Biochemist: The target is a probable sensor/response regulator hybrid from Vibrionaceae.

Target sequence: MLVVDDIKMNQIIIKEMLSKLSIKPDITNNGIEALEAAKSKEYDIILMDCRMPEMDGFEATTKLRERAFKRPIIALTASTTKTERALCFDSGMDDVLTKPYRAADLLHLLTKWCHP

Starting nanobody: QVQLVESGGGVVQPGRSLRLSCAASGSISSNFEVGWYRQAPGKQRELVASIHEALDIINYADSVKGRFTISRDNSKNTMYLQMNSLKPEDTAVYYCYAGGPVVRGGTIYGVEAYWGQGTQVTVSS

Predicted starting complex, target first:
């Protein structure tokens, strides 16, 4: 599992939630680091923050799909607008998790997408 | 593998109570959500109540809040749904559910989901 978010507090929160599920994610700080991490390890799912410096989540997702990455990519977004939601799916993301999210929301999303 | 067996359904008058039970035939991971879904005729299956032990979370559908109580007896490997102040709109087949990510050594190995056969609850005057 890869988590991509540029904000340290968000990284701490999601790492704490996942630790309660006994999951140890890799954490990266932007889209450039995410692309580099995906070269060296096969991830079963990616949680991708949409708005980040250097390379945002939309561009990172587009590049991952161009590299034939086929596993689920889930958008992390603070926005509920139709425009933002359309950008998520148009870039190649499979689902959206709206910030702030609860541990239950994360669990349901993992249950939906993490199939063998 | 886990098998779930519901019991406690029946026909009752409005305002009365029922207690549903769900016995599991195997170990249920603390990473699993366990709970109850229901399906009324012509409607989609909906969440009623759930427990996630590892996250220490209990959820209820808005339509049952304050009337239904989910609980678990780990010594009996059994989950309960206490249904008070029953209404005609509570009429449905109630399904026990257990499922979630299978995690080993910090890695997700897949998702498992187990469903009971269903038990009918009918609230009729």
């Amino acid at each position: 599992m890869l988590v991509v978010d540029d904000i340290k507090m968000n990284q701490i929160i999601i790492k704490e939630m996942l630790s309660k599920l006994s999951i140890k994610p890799d954490i990266t700080n932007n889209g450039i680091e995410a692309l580099e991490a995906a070269k060296s390890k096969e991830y079963d799912i990616i949680l991708m923050d949409c708005r980040m410096p250097e390379m945002d989540g939309f561009e990172a997702t587009t590049k991952l799909r161009e590299r034939a990455f086929k596993r689920p990519i889930i958008a992390l977004t603070a926005s509920t607008t139709k425009t933002e939601r359309a950008l998520c799916f148009d870039s190649g993301m499979d689902d959206v998790l709206t910030k702030p999210y609860r541990a239950a929301d994360l669990l349901h999303l993992l249950t939906k997408w993490c199939h063998p | 593998q886990v098998q779930l067996v519901e019991s406690g359904g029946g026909v009752v008058q409005p305002g009365r109570s029922l207690r549903l039970s769900c016995a599991a035939s195997g170990s249920i991971s603390s990473n699993f959500e366990v709970g109850w879904y229901r399906q009324a005729p012509g409607k989609q299956r909906e969440l009623v109540a759930s427990i996630h032990e590892a996250l220490d979370i209990i959820n209820y559908a808005d339509s049952v809040k304050g009337r239904f109580t989910i609980s678990r007896d780990n010594s009996k490997n059994t989950m309960y749904l206490q249904m008070n102040s029953l209404k005609p709109e509570d009429t449905a087949v109630y399904y026990c559910y257990a499922g979630g990510p299978v995690v080993r050594g910090g890695t997700i190995y897949g998702v498992e989901a187990y469903w009971g056969q269903g038990t009918q609850v009918t609230v009729s005057s």

Everything said about binding rests on prediction, with structures and outcomes alike computed rather than measured.

The first round brings H52F and V103I, numbering sequentially along each chain. What happens?

Structural biologist: Binder His52 rests against target Leu107, and binder Val103 against target Ser22 and Ile23. The variant ranks lower, so the starting design remains the reference. No reliable pose emerges, and either mutation could be responsible.

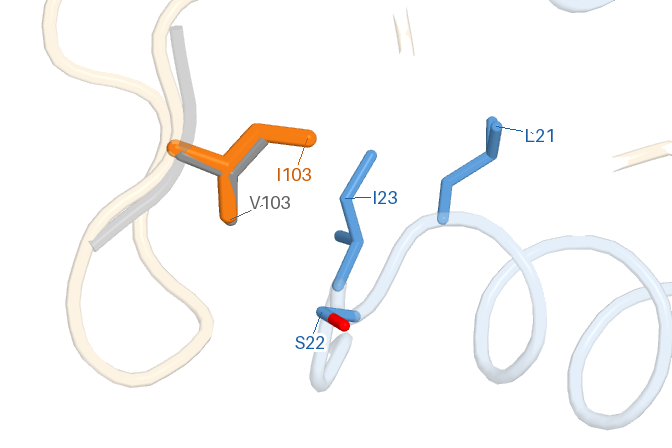
V103I beside target Leu21, Ser22 and Ile23, with the old side chain gray, the new one orange and the target blue. In every panel, a dashed line is a polar contact in that particular model; only those that persist from model to model count as bonds in the text.

Biochemist: What about N31Q with P101L?

Structural biologist: Asn31 in CDR1 touches target Leu21 and hydrogen-bonds to its backbone; Pro101 in CDR3 meets target Leu107. This pair is predicted to strengthen binding and becomes the reference. Gln31 still touches target Leu21 but bonds to the Lys20 backbone, while Leu101 reaches target Leu107 and Leu110. Longer reach and more hydrophobic burial may outweigh two losses: binder Glu33's hydrogen bond to target His108, and binder Val111's packing against target Cys114.

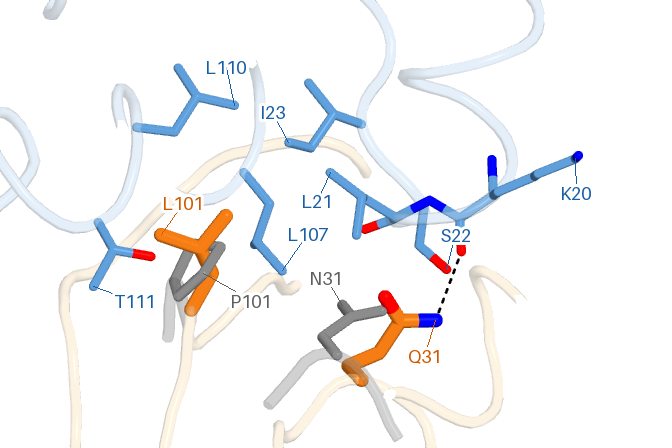
N31Q and P101L with target Lys20, Leu21, Leu107 and Leu110.

Biochemist: On that background, G106D and V111S?

Structural biologist: Binder Gly106 shares a backbone hydrogen bond with target Lys24, and binder Val111 lies against target Thr111 and His115. The result is a far poorer predicted binder, with no dependable pose. Serine may give up useful nonpolar contact, though the aspartate could also contribute.

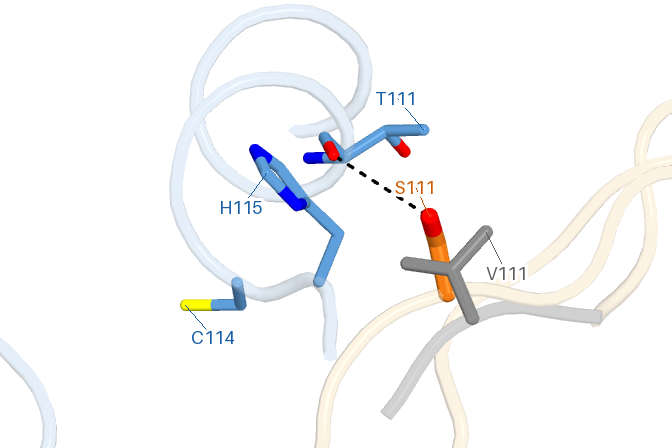
V111S near target Thr111, Cys114 and His115.

Biochemist: How do L101F and G110M fare?

Structural biologist: Binder Leu101 contacts target Leu107 and Leu110, while Gly110, also in CDR3, grazes target Cys114 and Pro116. The variant ranks far below the reference and cannot be placed with confidence. Both mutations add bulk, so crowding is plausible.

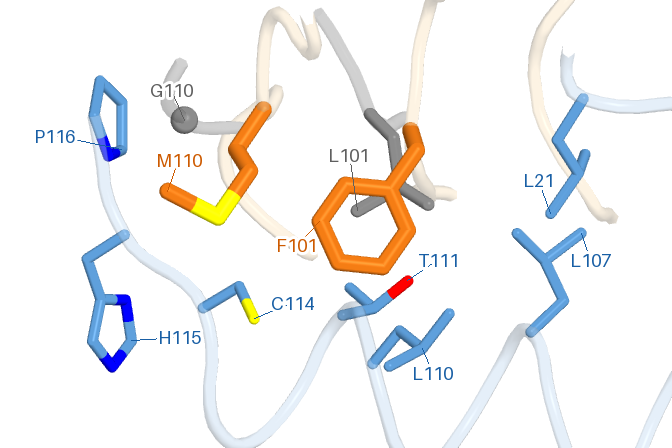
L101F and G110M among target Leu107, Leu110, Cys114 and Pro116.

Biochemist: And G106N with G110E?

Structural biologist: The first glycine bonds to the backbone of target Lys24; the second brushes target Cys114 and Pro116. Replacing both is predicted to weaken binding greatly, and the pose is uncertain. CDR3 may need glycine's small size or backbone freedom at one of these sites.

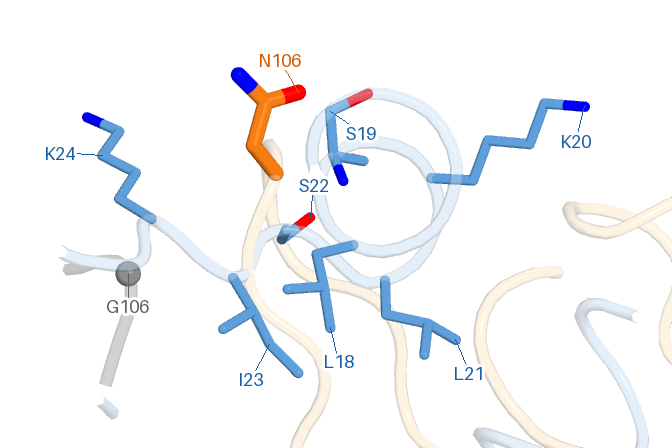
G106N laid onto the earlier design's pose, near target Ser22, Ile23 and Lys24.

Biochemist: What do H52Y and L55G do in CDR2?

Structural biologist: Binder His52 touches target Leu107, and binder Leu55 nestles among target Lys20, Leu21, Ala103 and Leu107. This design ranks far lower, without a trustworthy pose. Glycine would leave that largely hydrophobic patch unfilled, a likely cost, although the tyrosine's effect cannot be separated.

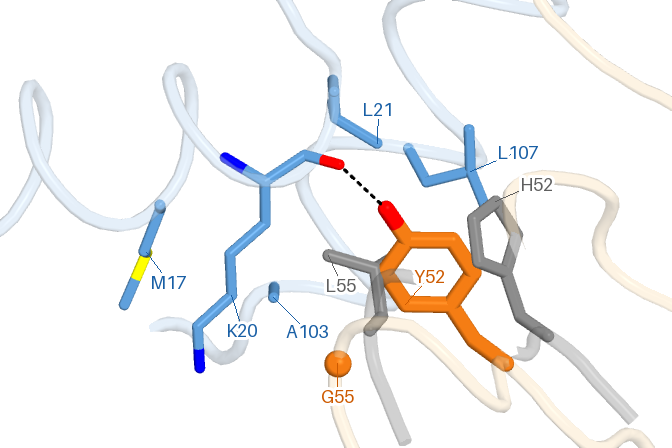
L55G and H52Y with target Lys20, Leu21, Ala103 and Leu107.

Biochemist: A113S alone?

Structural biologist: Binder Ala113 has no consistent contact with the target. Predicted binding is essentially unchanged, and the reference keeps alanine. Serine finds no steady partner either, which probably explains the indifference.

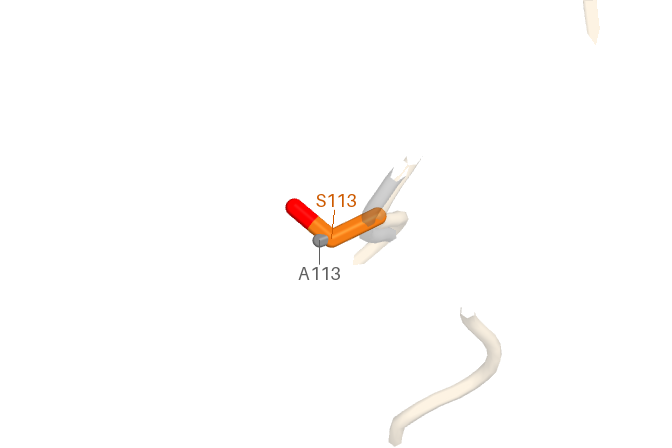
A113S, with no target residue close enough to be drawn.

Biochemist: What about L101Y?

Structural biologist: The binder's leucine sits against target Leu107 and Leu110. Tyrosine makes a much poorer predicted binder, with no convincing pose. This mutation is isolated, so it suggests that a large ring with a polar hydroxyl fits badly against those leucines. Poor room for rings would also fit the earlier phenylalanine variant.

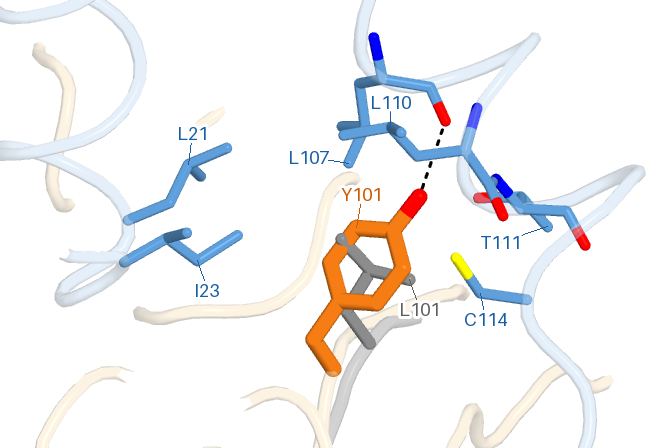
L101Y beside target Leu107, Leu110 and Thr111.

Biochemist: And G110F by itself?

Structural biologist: Binder Gly110 only skims target Cys114 and Pro116. The variant ranks lower. Phe110 meets target Thr111 and forms a backbone hydrogen bond with Cys114, while binder Ile108 gains target Met1 and Asp44. However, binder Leu101, Val103 and Gly106 lose their links to target Leu107, Ser22 and Lys24, respectively. Accommodating the ring seems to cost the loop more than it gains.

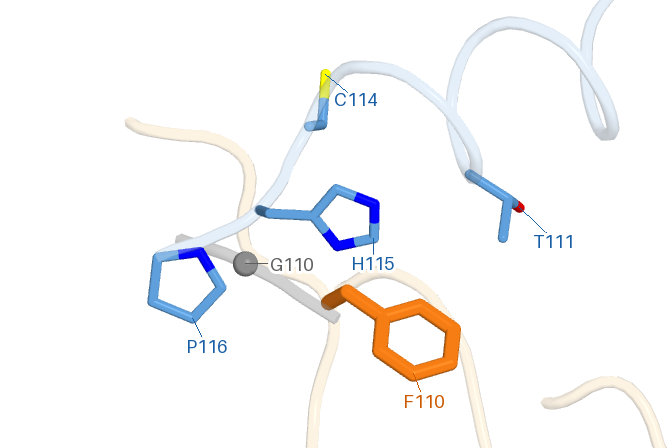
G110F near target Thr111, Cys114 and Pro116.

Biochemist: How does Q31V with L55I compare?

Structural biologist: Binder Gln31 and Leu55 both engage target Lys20 and Leu21, with Leu55 also reaching target Ala103 and Leu107. The pair is predicted to weaken binding. The pose shifts, leaving Val31 just brushing target Leu107 and Ile55 just brushing target His108. Binder Phe32 and His52 find new partners, but the backbone bond to target Lys24 disappears. Valine lacks glutamine's hydrogen-bonding amide, and isoleucine branches closer to the backbone than leucine; either might unseat the binder.

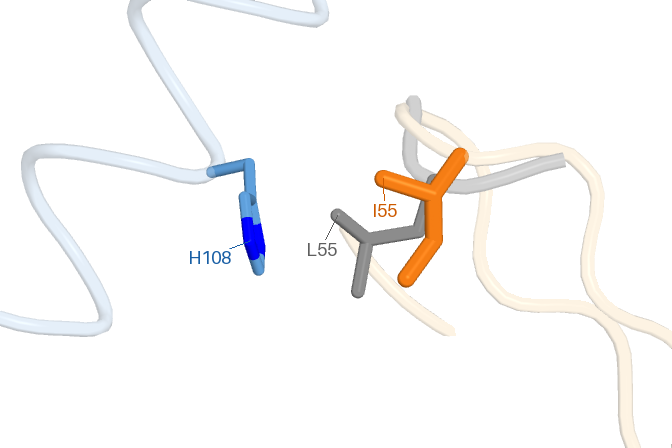
L55I near target His108, with the old binder laid onto the new pose.

Biochemist: A54T and G110S?

Structural biologist: Both original residues make only glancing contact, binder Ala54 with target Lys20 and binder Gly110 with target Cys114 and Pro116. The design ranks far lower and has no reliable pose. Such light contacts don't explain the drop, though these positions may have little spare room.

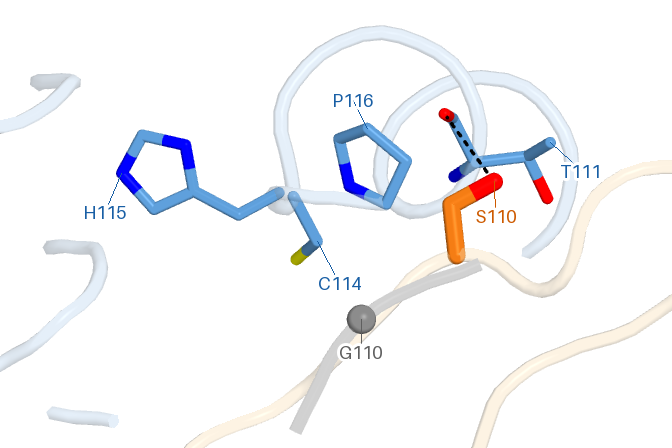
G110S beside target Thr111, Cys114 and Pro116.

Biochemist: What comes of F32Y with G99Q?

Structural biologist: Neither Phe32 nor Gly99 of the binder touches the target steadily. The variant is a better predicted binder and takes over as the reference. Tyr32 still has no regular partner, whereas Gln99 reaches target Thr111; binder Leu101 loses target Leu107. The added glutamine contact may help, but an indirect effect of the tyrosine remains possible.

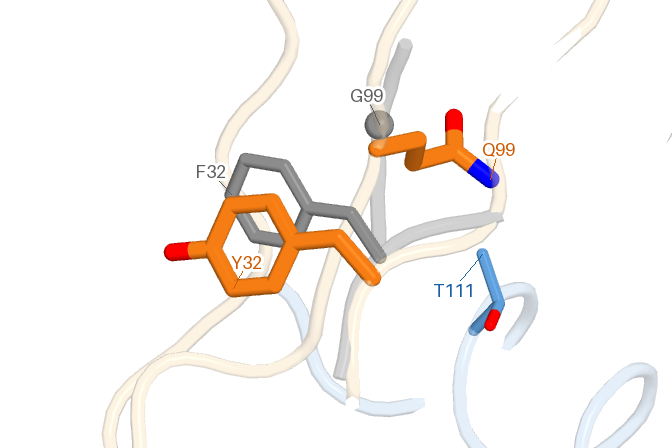
G99Q and F32Y with target Thr111.

Biochemist: From there, Q31Y and V111I?

Structural biologist: Binder Gln31 now hydrogen-bonds to target Ser22 as well as the Lys20 backbone, and touches Leu21. Binder Val111 contacts target Thr111 and His115. Predicted binding weakens sharply, and no clear pose remains. Tyrosine may fail to reproduce the amide's bonds, or isoleucine may crowd its neighbors.

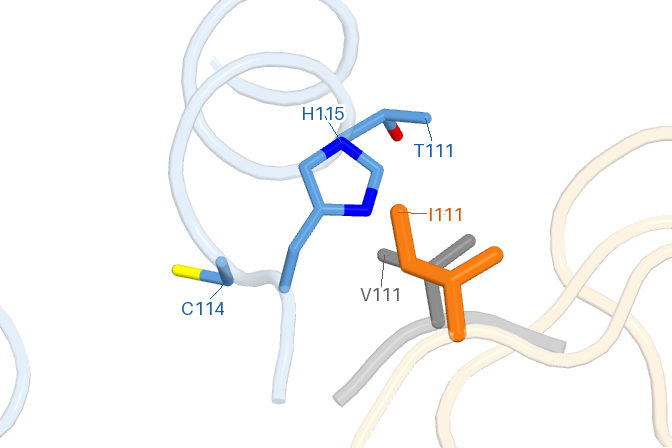
V111I laid onto the earlier design's pose, near target Thr111, Cys114 and His115.

Biochemist: And L101I with T107Y?

Structural biologist: Binder Leu101 leans on target Leu110, while binder Thr107 scarcely reaches target Asp44. This pair ranks far lower. Ile101 retains target Leu110, Tyr107 grazes target Lys41, and binder Ile108 loses target Leu110. Hydrophobic packing may be disturbed, but these modest changes don't fully explain so large a fall.

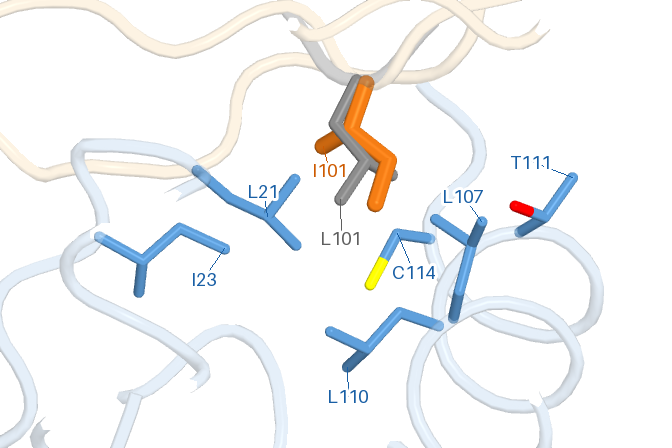
L101I among target Leu107, Leu110 and Cys114.

Biochemist: What about I57T and G110P?

Structural biologist: Ile57 in CDR2 covers target Ala103 and Ala104, and binder Gly110 lightly touches target Cys114 and Pro116. The result is a far poorer predicted binder whose placement is uncertain. Threonine offers less nonpolar surface and proline restricts the backbone, so either could hurt.

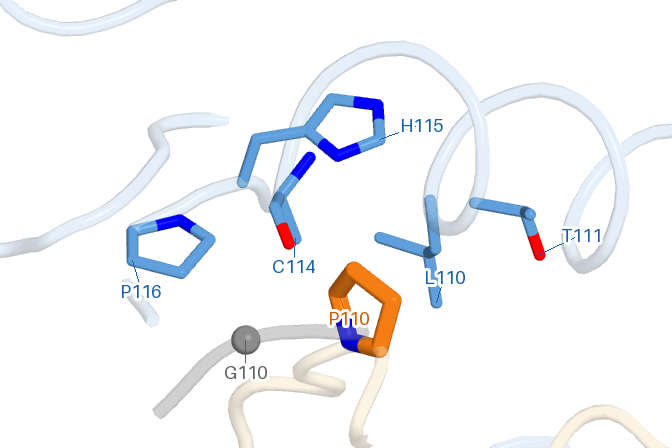
G110P laid onto the earlier design's pose, near target Cys114, His115 and Pro116.

Biochemist: I57Y on its own?

Structural biologist: The binder's isoleucine lies over target Ala103 and Ala104. Tyrosine ranks higher, giving a new reference. It covers the same alanines, whose small side chains plausibly let a ring lie close to the helix. Binder Glu33 now packs against and hydrogen-bonds to target His108, and binder Gln99 bonds to target Thr111, although binder His52 loses target Leu107. Part of the benefit may therefore be indirect.

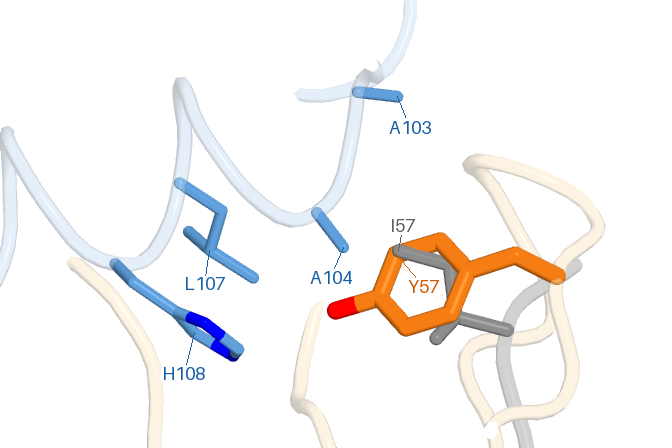
I57Y with target Ala103, Ala104, Leu107 and His108.

Biochemist: And G106Y?

Structural biologist: Binder Gly106 holds target Lys24 backbone to backbone. The variant ranks about level, so the reference stands. Tyr106 keeps that bond and adds packing against Lys24, perhaps offset by the loss of binder Gln99's bond to target Thr111. Glycine itself appears dispensable here.

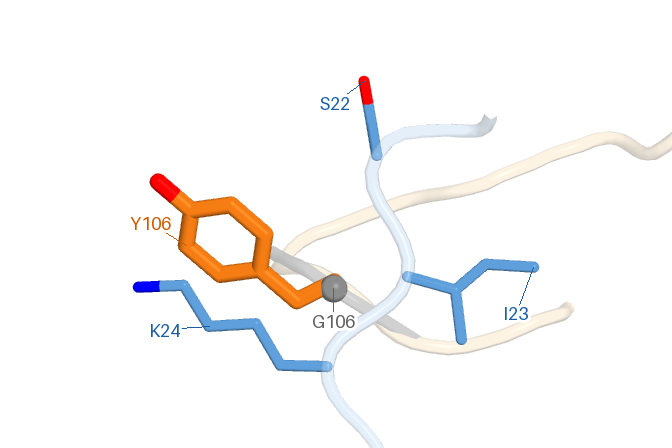
G106Y beside target Ser22, Ile23 and Lys24.

Biochemist: Which design comes out best overall?

Structural biologist: The one carrying N31Q, F32Y, I57Y, G99Q and P101L. It ranks far above the start, and its interface is predicted with confidence.

Final sequence: QVQLVESGGGVVQPGRSLRLSCAASGSISSQYEVGWYRQAPGKQRELVASIHEALDYINYADSVKGRFTISRDNSKNTMYLQMNSLKPEDTAVYYCYAQGLVVRGGTIYGVEAYWGQGTQVTVSS

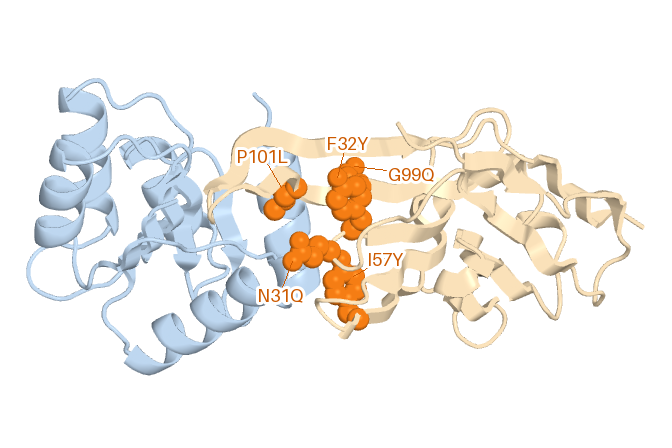
The whole final complex, with the target pale blue, the binder pale orange and side chains that differ from the start as orange spheres.

Biochemist: So what does this target want from a binder?

Structural biologist: The predictions favor well-fitted nonpolar side chains against its helices: binder Leu55 among target Lys20, Leu21, Ala103 and Leu107; binder Leu101 against target Leu107, Leu110 and Thr111; and the ring of binder Tyr57 over target Ala103 and Ala104, the only gain traced to a single mutation. In CDR3, Val103, Ile108 and Val111 extend this surface toward target Ile23, Cys114 and His115.

Around that core, they favor hydrogen-bonding groups: binder Gln31 for target Lys20 and Ser22, binder Glu33 for target His108, and binder Gln99 for target Thr111. Binder position 106 bonds to target Lys24 through its backbone, with glycine or tyrosine serving about equally.

They disfavor tyrosine at binder position 101 and phenylalanine at 110, and every variant replacing Gly110 ranks lower. Replacing binder His52, Leu55, Gln31 or Val111, or swapping Leu101 for isoleucine or phenylalanine, also looks risky, though that evidence comes only from paired mutations.